Fitting a nanobody to ThiS

How can a binder cover exposed hydrophobic side chains when charged groups lie right beside them? Burying a nonpolar surface is usually favorable, but a carboxylate stripped of water needs a new partner. Our target, the thiamine biosynthesis protein ThiS from the Bacteroidota/Chlorobiota group, poses this problem across its strands and adjoining loops.

The target sequence is: MTILVNGNTHDIEGEQTLEELLLEFEISKEMKGIAVALNDDVIPKKMWSDTKVQSSDRIEIIRAVQGG

The starting nanobody is: EVQLVESGGGLVQPGGSLRLSCAASGRTDIIKFMGWFRQAPGQEREFVALIRWGGDSTDYSDSAKGRFTISRDNAKNTVYLQMNSLKPEDTGVYFCAAITGGIGLTDYWGQGTQVTVSS

Predicted starting complex, target first:
């Protein structure tokens, strides 16, 4: 199925949680400079493992700029 | 292009309160989210709070939850961070961010405002 991540198409196979999808982008809940939104709803880190990614979902990964 | 101007930082005693402001100007029509990040000396910049621009969706870091409140004034294109029950651990430079998202779009960052919590 196809989703958008930061405006880019991304194909996923089978069911994935938001936490699992973010790991493909090398993002884990232990990283302090990260926030995530799903379909314009901000998703807290504690909900990443309980959030299922579905076809046509739009995910925004927000990373702090480190060092400038 | 988006310009961000932060204000409201300062020196406060533990248990005190501060209200940070961040005024956005320029291409504000491209902003999806606004938020606050902070950086203590020798540490990486960390997430504090985020609010959807044009909605009520918010998120807070564990350290901010219950003490800080993010809000916005659409008429002024301004986001606020009300910080209560401040602790020395909250000391750092607080940066406003405007998140545009999407392909080819740049997120924008303010210059930062210093918050110092010290007895």
């Amino acid at each position: 199925m196809t989703i958008l991540v930061n405006g880019n198409t991304h194909d996923i196979e089978g069911e994935q949680t938001l936490e699992e999808l973010l790991l493909e982008f090398e993002i884990s809940k232990e990283m302090k400079g990260i926030a995530v939104a799903l379909n314009d709803d901000v998703i807290p880190k504690k909900m990443w493992s309980d959030t299922k990614v579905q076809s046509s979902d739009r995910i925004e990964i927000i990373r702090a700029v480190q060092g400038g | 292009e988006v310009q961000l101007v932060e204000s409201g930082g300062g020196l406060v005693q533990p248990g005190g309160s501060l209200r940070l402001s961040c005024a956005a100007s320029g291409r504000t029509d491209i902003i999806k989210f606004m938020g606050w990040f902070r950086q203590a000396p020798g540490q990486e910049r960390e997430f504090v709070a985020l609010i959807r621009w044009g909605g009520d969706s918010t998120d807070y870091s564990d350290s901010a939850k219950g003490r800080f409140t993010i809000s916005r004034d659409n008429a002024k294109n301004t986001v606020y961070l009300q910080m209560n029950s401040l602790k020395p651990e909250d000391t750092g430079v607080y940066f406003c961010a405007a998140i545009t998202g999407g392909i080819g779009l740049t997120d924008y960052w303010g210059q930062g405002t210093q918050v110092t919590v010290s007895s």

Numbering runs sequentially along each chain, without an antibody scheme. All structures and binding outcomes here are computer predictions, not measurements.

At the start, binder Phe33, Leu50 and Ile99 cover a patch formed by target Ala37, Val42 and Ile62. Binder Lys32 and Arg52 make salt bridges to target Glu60 and Asp40, respectively. Each change is made on the best sequence so far, the working design.

I103L, in CDR3, leaves predicted binding about unchanged. The isoleucine rests against target Gly7, whereas leucine finds no lasting partner. Binder Gly102 gains a backbone hydrogen bond to target Glu60, which may compensate. The working design keeps isoleucine.

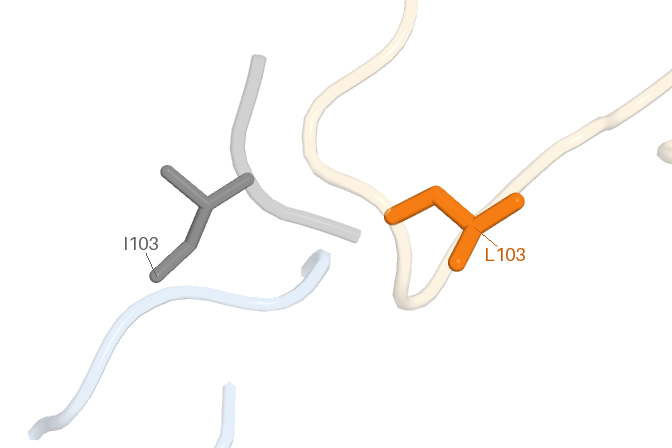
I103L with the old binder laid onto the new pose, the old side chain gray and the new orange; target residues, blue in other close-ups, are too distant to appear. Dashes in these pictures mark polar contacts in a single prediction; a bond that most other predictions lack is treated as absent in the text.

The L50P variant, altered in CDR2, shows reduced binding in the model. Leucine lies against target Val42 and Ile62, and with proline the binder cannot be placed reliably. Proline has less reach and no backbone NH, so both packing and local structure may suffer. Leucine stays.

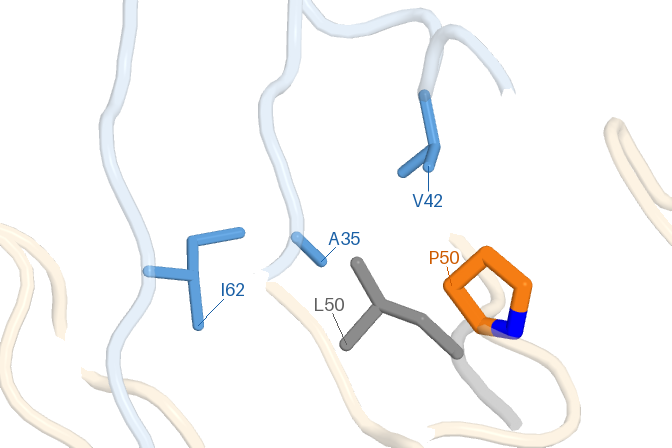
L50P beside target Ala35, Val42 and Ile62.

K32Q in CDR1 with T58G in CDR2 is worth a look, because it impairs predicted binding. Glutamine cannot keep the lysine's salt bridge to target Glu60, and glycine may loosen a position that only grazes target Val42. With no dependable structure, neither explanation can be checked. Both changes are dropped.

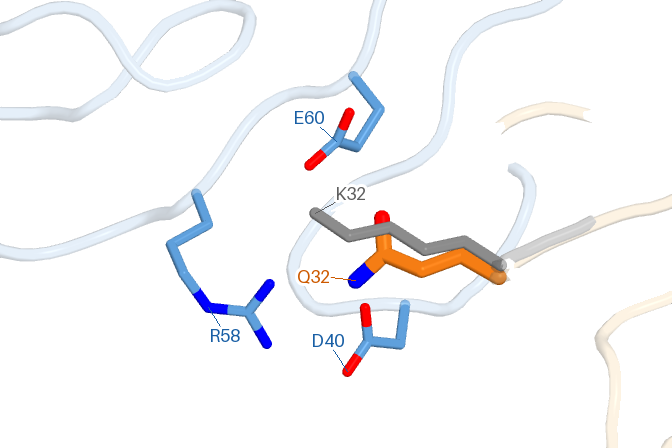
K32Q near target Asp40, Arg58 and Glu60.

L105W with D107E, both in CDR3, strengthens predicted binding. Neither old residue has a stable contact. The broad tryptophan ring now lies against target Asn6, Ile61 and Ile62, while the longer glutamate hydrogen bonds to the backbone of target Arg63. Binder Ser57 also gains a bond to target Asp41, though binder Ile103 eases off target Gly7. Extra reach plausibly explains the gain, and both changes enter the working design.

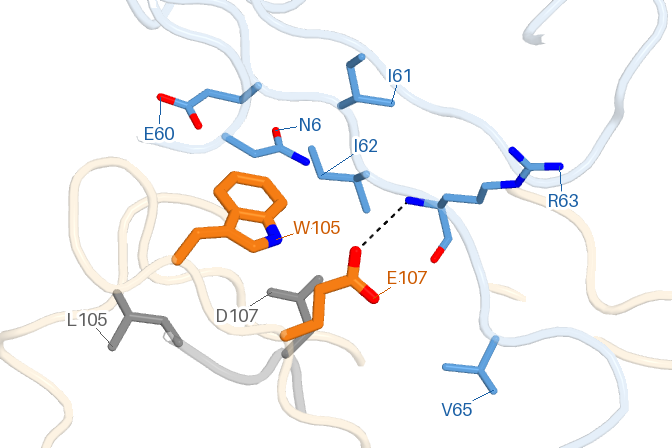
L105W and D107E among target Asn6, Ile61, Ile62 and Arg63.

The variant with F33Y in CDR1 and G102F in CDR3 shows reduced predicted binding. Tyrosine adds a hydrogen bond to target Glu60 but gives up packing against Asp40. Phenylalanine finds no steady partner where glycine skims target Asn6, Gly7 and Glu60. The loop may need glycine's flexibility, but the effects cannot be separated, and neither change is kept.

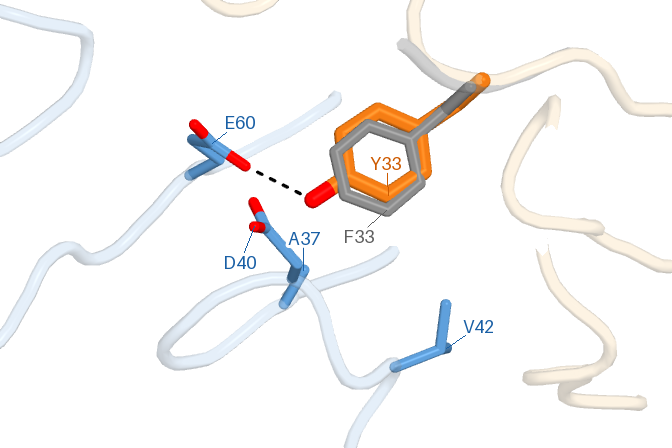
F33Y with target Ala37, Asp40, Val42 and Glu60.

I103T with E107D, in CDR3, deserves attention because it impairs modelled binding. Binder position 103 remains marginal to the interface. Aspartate, one methylene shorter than glutamate, loses the bond to the target's Arg63 backbone, and binder Arg52 shifts its salt bridge from target Asp40 to Asp41. Lost reach may contribute, and the working design stands.

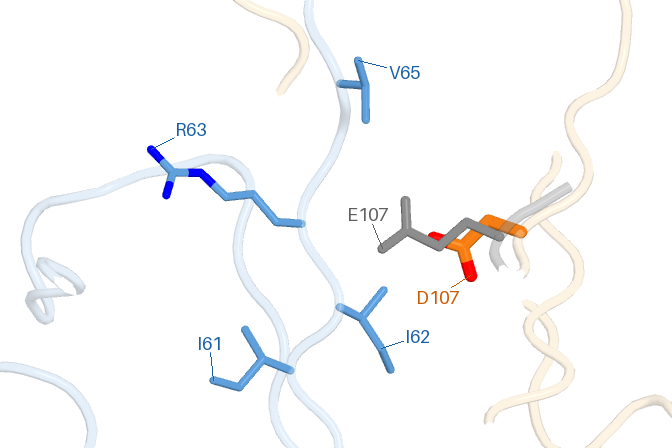
E107D near target Ile61, Ile62, Arg63 and Val65.

K32N in CDR1 with S57V in CDR2 weakens predicted binding. The lysine, which now pairs with target Asp40, gives way to a neutral hydrogen bond partner. Valine touches target Val42 but lacks the hydroxyl that bonds to that residue's backbone and to target Asp41. Either polar loss could matter, and both changes are discarded.

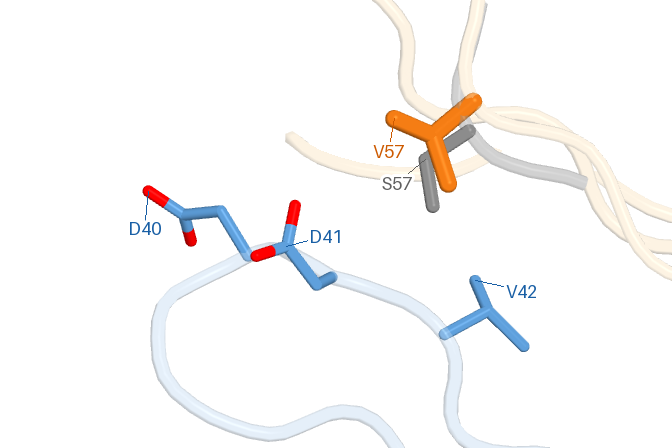
S57V beside target Asp40, Asp41 and Val42.

The G54R variant, in CDR2, shows essentially unchanged binding in the model. Neither glycine nor arginine holds on to the target. Nearby, binder Arg52 trades its salt bridge with target Asp40 for a bond to that residue's backbone. The change is not adopted.

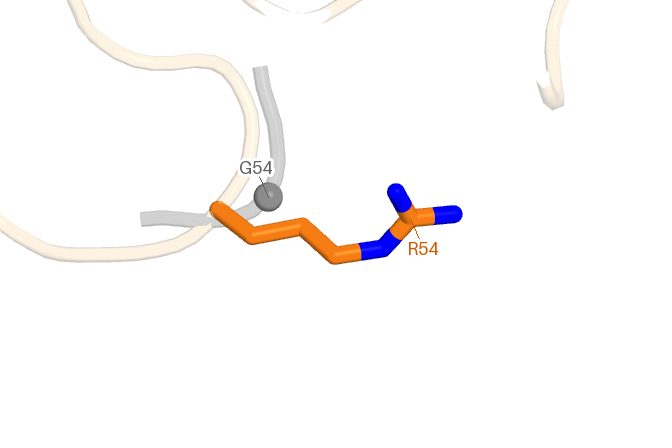
G54R, with no target residue close enough to draw.

L50M with S57P, both in CDR2, is instructive because it impairs predicted binding. These changes replace the leucine that covers target Val42 and the serine that bonds to the same loop. No trustworthy arrangement of the complex emerges, so distortion by proline is only a guess. Neither is retained.

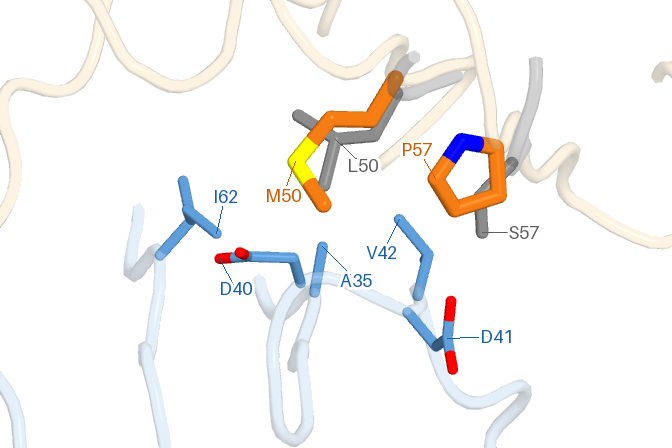
L50M and S57P near target Ala35, Asp41, Val42 and Ile62.

R52N, in CDR2, strengthens predicted binding. Arginine's packing and salt bridge with target Asp40 become a hydrogen bond to that residue's backbone. A short amide may suit this loop better than a long, flexible cation that is costly to immobilize. The gain comes even though binder Ser57 and Glu107 lose their bonds to target Asp41 and Arg63. Asn52 joins the working design.

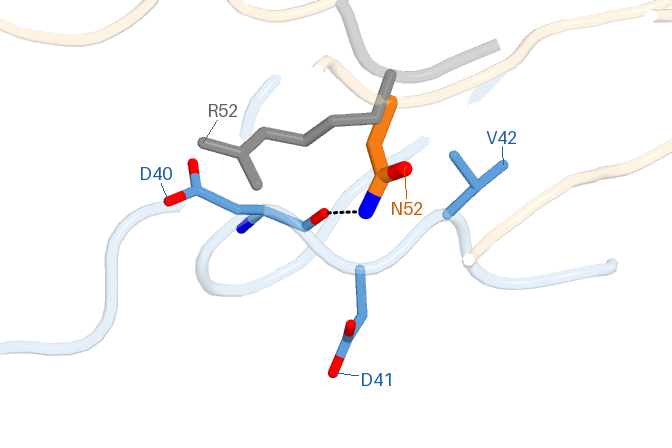
R52N beside target Asp40, Asp41 and Val42.

The CDR3 variant with I99F and G102L shows reduced computed binding. Phenylalanine meets target Ile62 as isoleucine does, and leucine merely brushes target Gly7. Packing grows elsewhere, but binder Trp105 loses a hydrogen bond that it now makes to target Glu60. The added bulk may disturb the loop, and the pair is set aside.

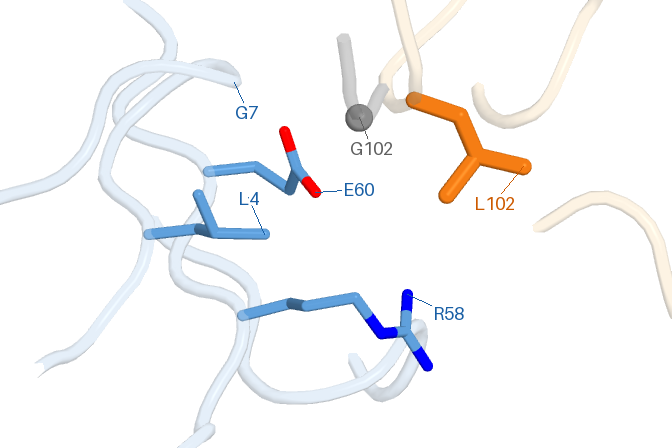
G102L near target Leu4, Gly7, Arg58 and Glu60.

N52K in CDR2 with I103V in CDR3 merits a look, because it impairs predicted binding. Lysine leans on target Asp40 without asparagine's backbone bond, and valine loses faint contacts with target Leu4 and Gly7. This fits a preference for the short amide, although valine may share the cost. The working design is unaltered.

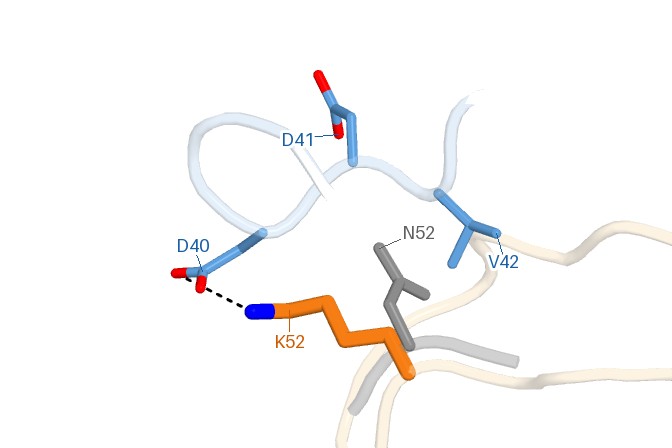
N52K with target Asp40, Asp41 and Val42.

G54R in CDR2 with E107L in CDR3 strengthens modelled binding. Arginine now just reaches target Asp40 and Asp41, while leucine, like glutamate, only skims target Ile62 and Arg63. These contacts do not explain the gain, though a less negative binder may suit this acidic site. Since G54R alone made little difference earlier, leucine or the new context may matter. Both changes carry forward.

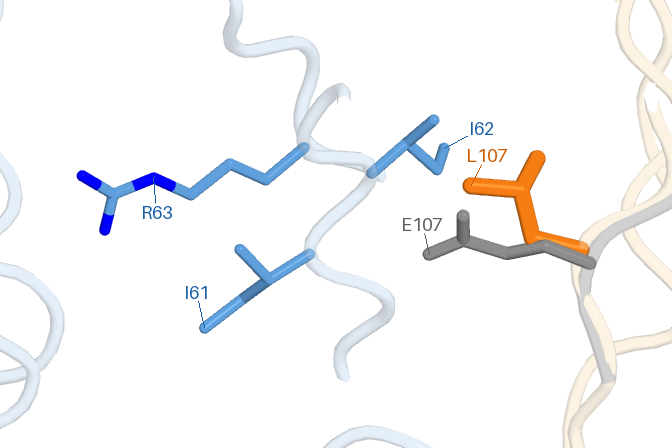
E107L beside target Ile61, Ile62 and Arg63.

The variant with N52R in CDR2 and W105Y in CDR3 shows greatly reduced predicted binding. Arginine contacts target Asp40 but forfeits the backbone bond. Tyrosine stays against target Asn6 and Glu60, but hydrogen bonds to the target's Ile61 backbone instead of Glu60. Reversing R52N probably accounts for some of the loss, and the smaller ring may add to it. Both are dropped.

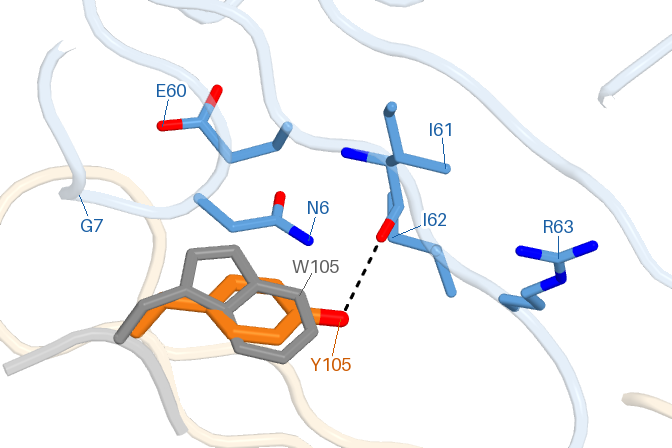
W105Y among target Asn6, Glu60, Ile61 and Ile62.

L50V with D59Y, in CDR2, is worth examining because it impairs predicted binding. The shorter valine hardly reaches target Val42, while tyrosine adds target Ala35 to aspartate's contacts with Val42 and Pro44. Binder Glu46 and Phe47 lose their hold on target Lys32, including a bond between backbones, suggesting that the framework shifts. Neither change is kept.

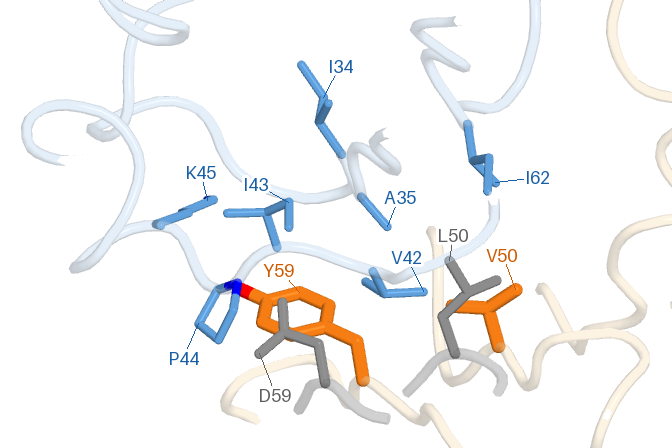
D59Y and L50V near target Ala35, Val42, Pro44 and Ile62.

F33Y in CDR1 with I99A in CDR3 strengthens predicted binding. Tyrosine exchanges packing against target Val42 for Ile62, and hydrogen bonds to both Glu60 and the Asp40 backbone on the target. Alanine, though smaller, still meets target Ile62. F33Y fared worse alongside G102F in an earlier background, so context seems important, and alanine may give the ring room to settle. Both changes are kept.

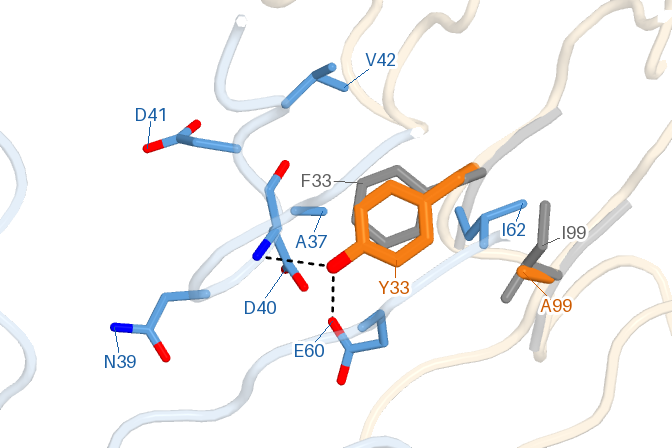
F33Y and I99A among target Ala37, Asp40, Val42, Glu60 and Ile62.

This design is the best overall, with a confidently modelled interface and far better predicted binding than the start. It carries F33Y, R52N, G54R, I99A, L105W and D107L.

Its sequence is: EVQLVESGGGLVQPGGSLRLSCAASGRTDIIKYMGWFRQAPGQEREFVALINWRGDSTDYSDSAKGRFTISRDNAKNTVYLQMNSLKPEDTGVYFCAAATGGIGWTLYWGQGTQVTVSS

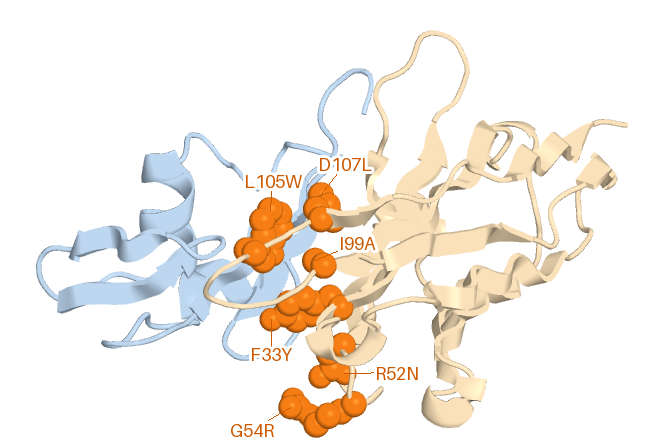
The whole final complex, with the target pale blue, the binder pale orange and the side chains that differ from the start as orange spheres.

For this target, the predictions favor hydrophobic cover bordered by well-placed hydrogen bonds. Binder Leu50 covers target Val42 and Ile62, while the binder's Tyr33, paired with a small Ala99, combines packing with polar bonds. Along the target's acidic loop, they favor short polar side chains, binder Asn52 and Ser57, that bond to backbone. In the final model, binder Lys32 and Arg54 supply the salt bridges, to target Asp40 and Asp41.

In CDR3, the favored combination is a flexible Gly102, a large aromatic Trp105 against target Asn6 and Glu60, and a nonpolar Leu107 against target Ile62. Framework Phe37, Phe47 and Trp109 complete the interface. The predictions argue against proline or other tested replacements for binder Leu50, and against long cations at position 52. On the weaker evidence of paired changes, they also discourage bulk at binder position 102 and removal of the Ser57 hydroxyl.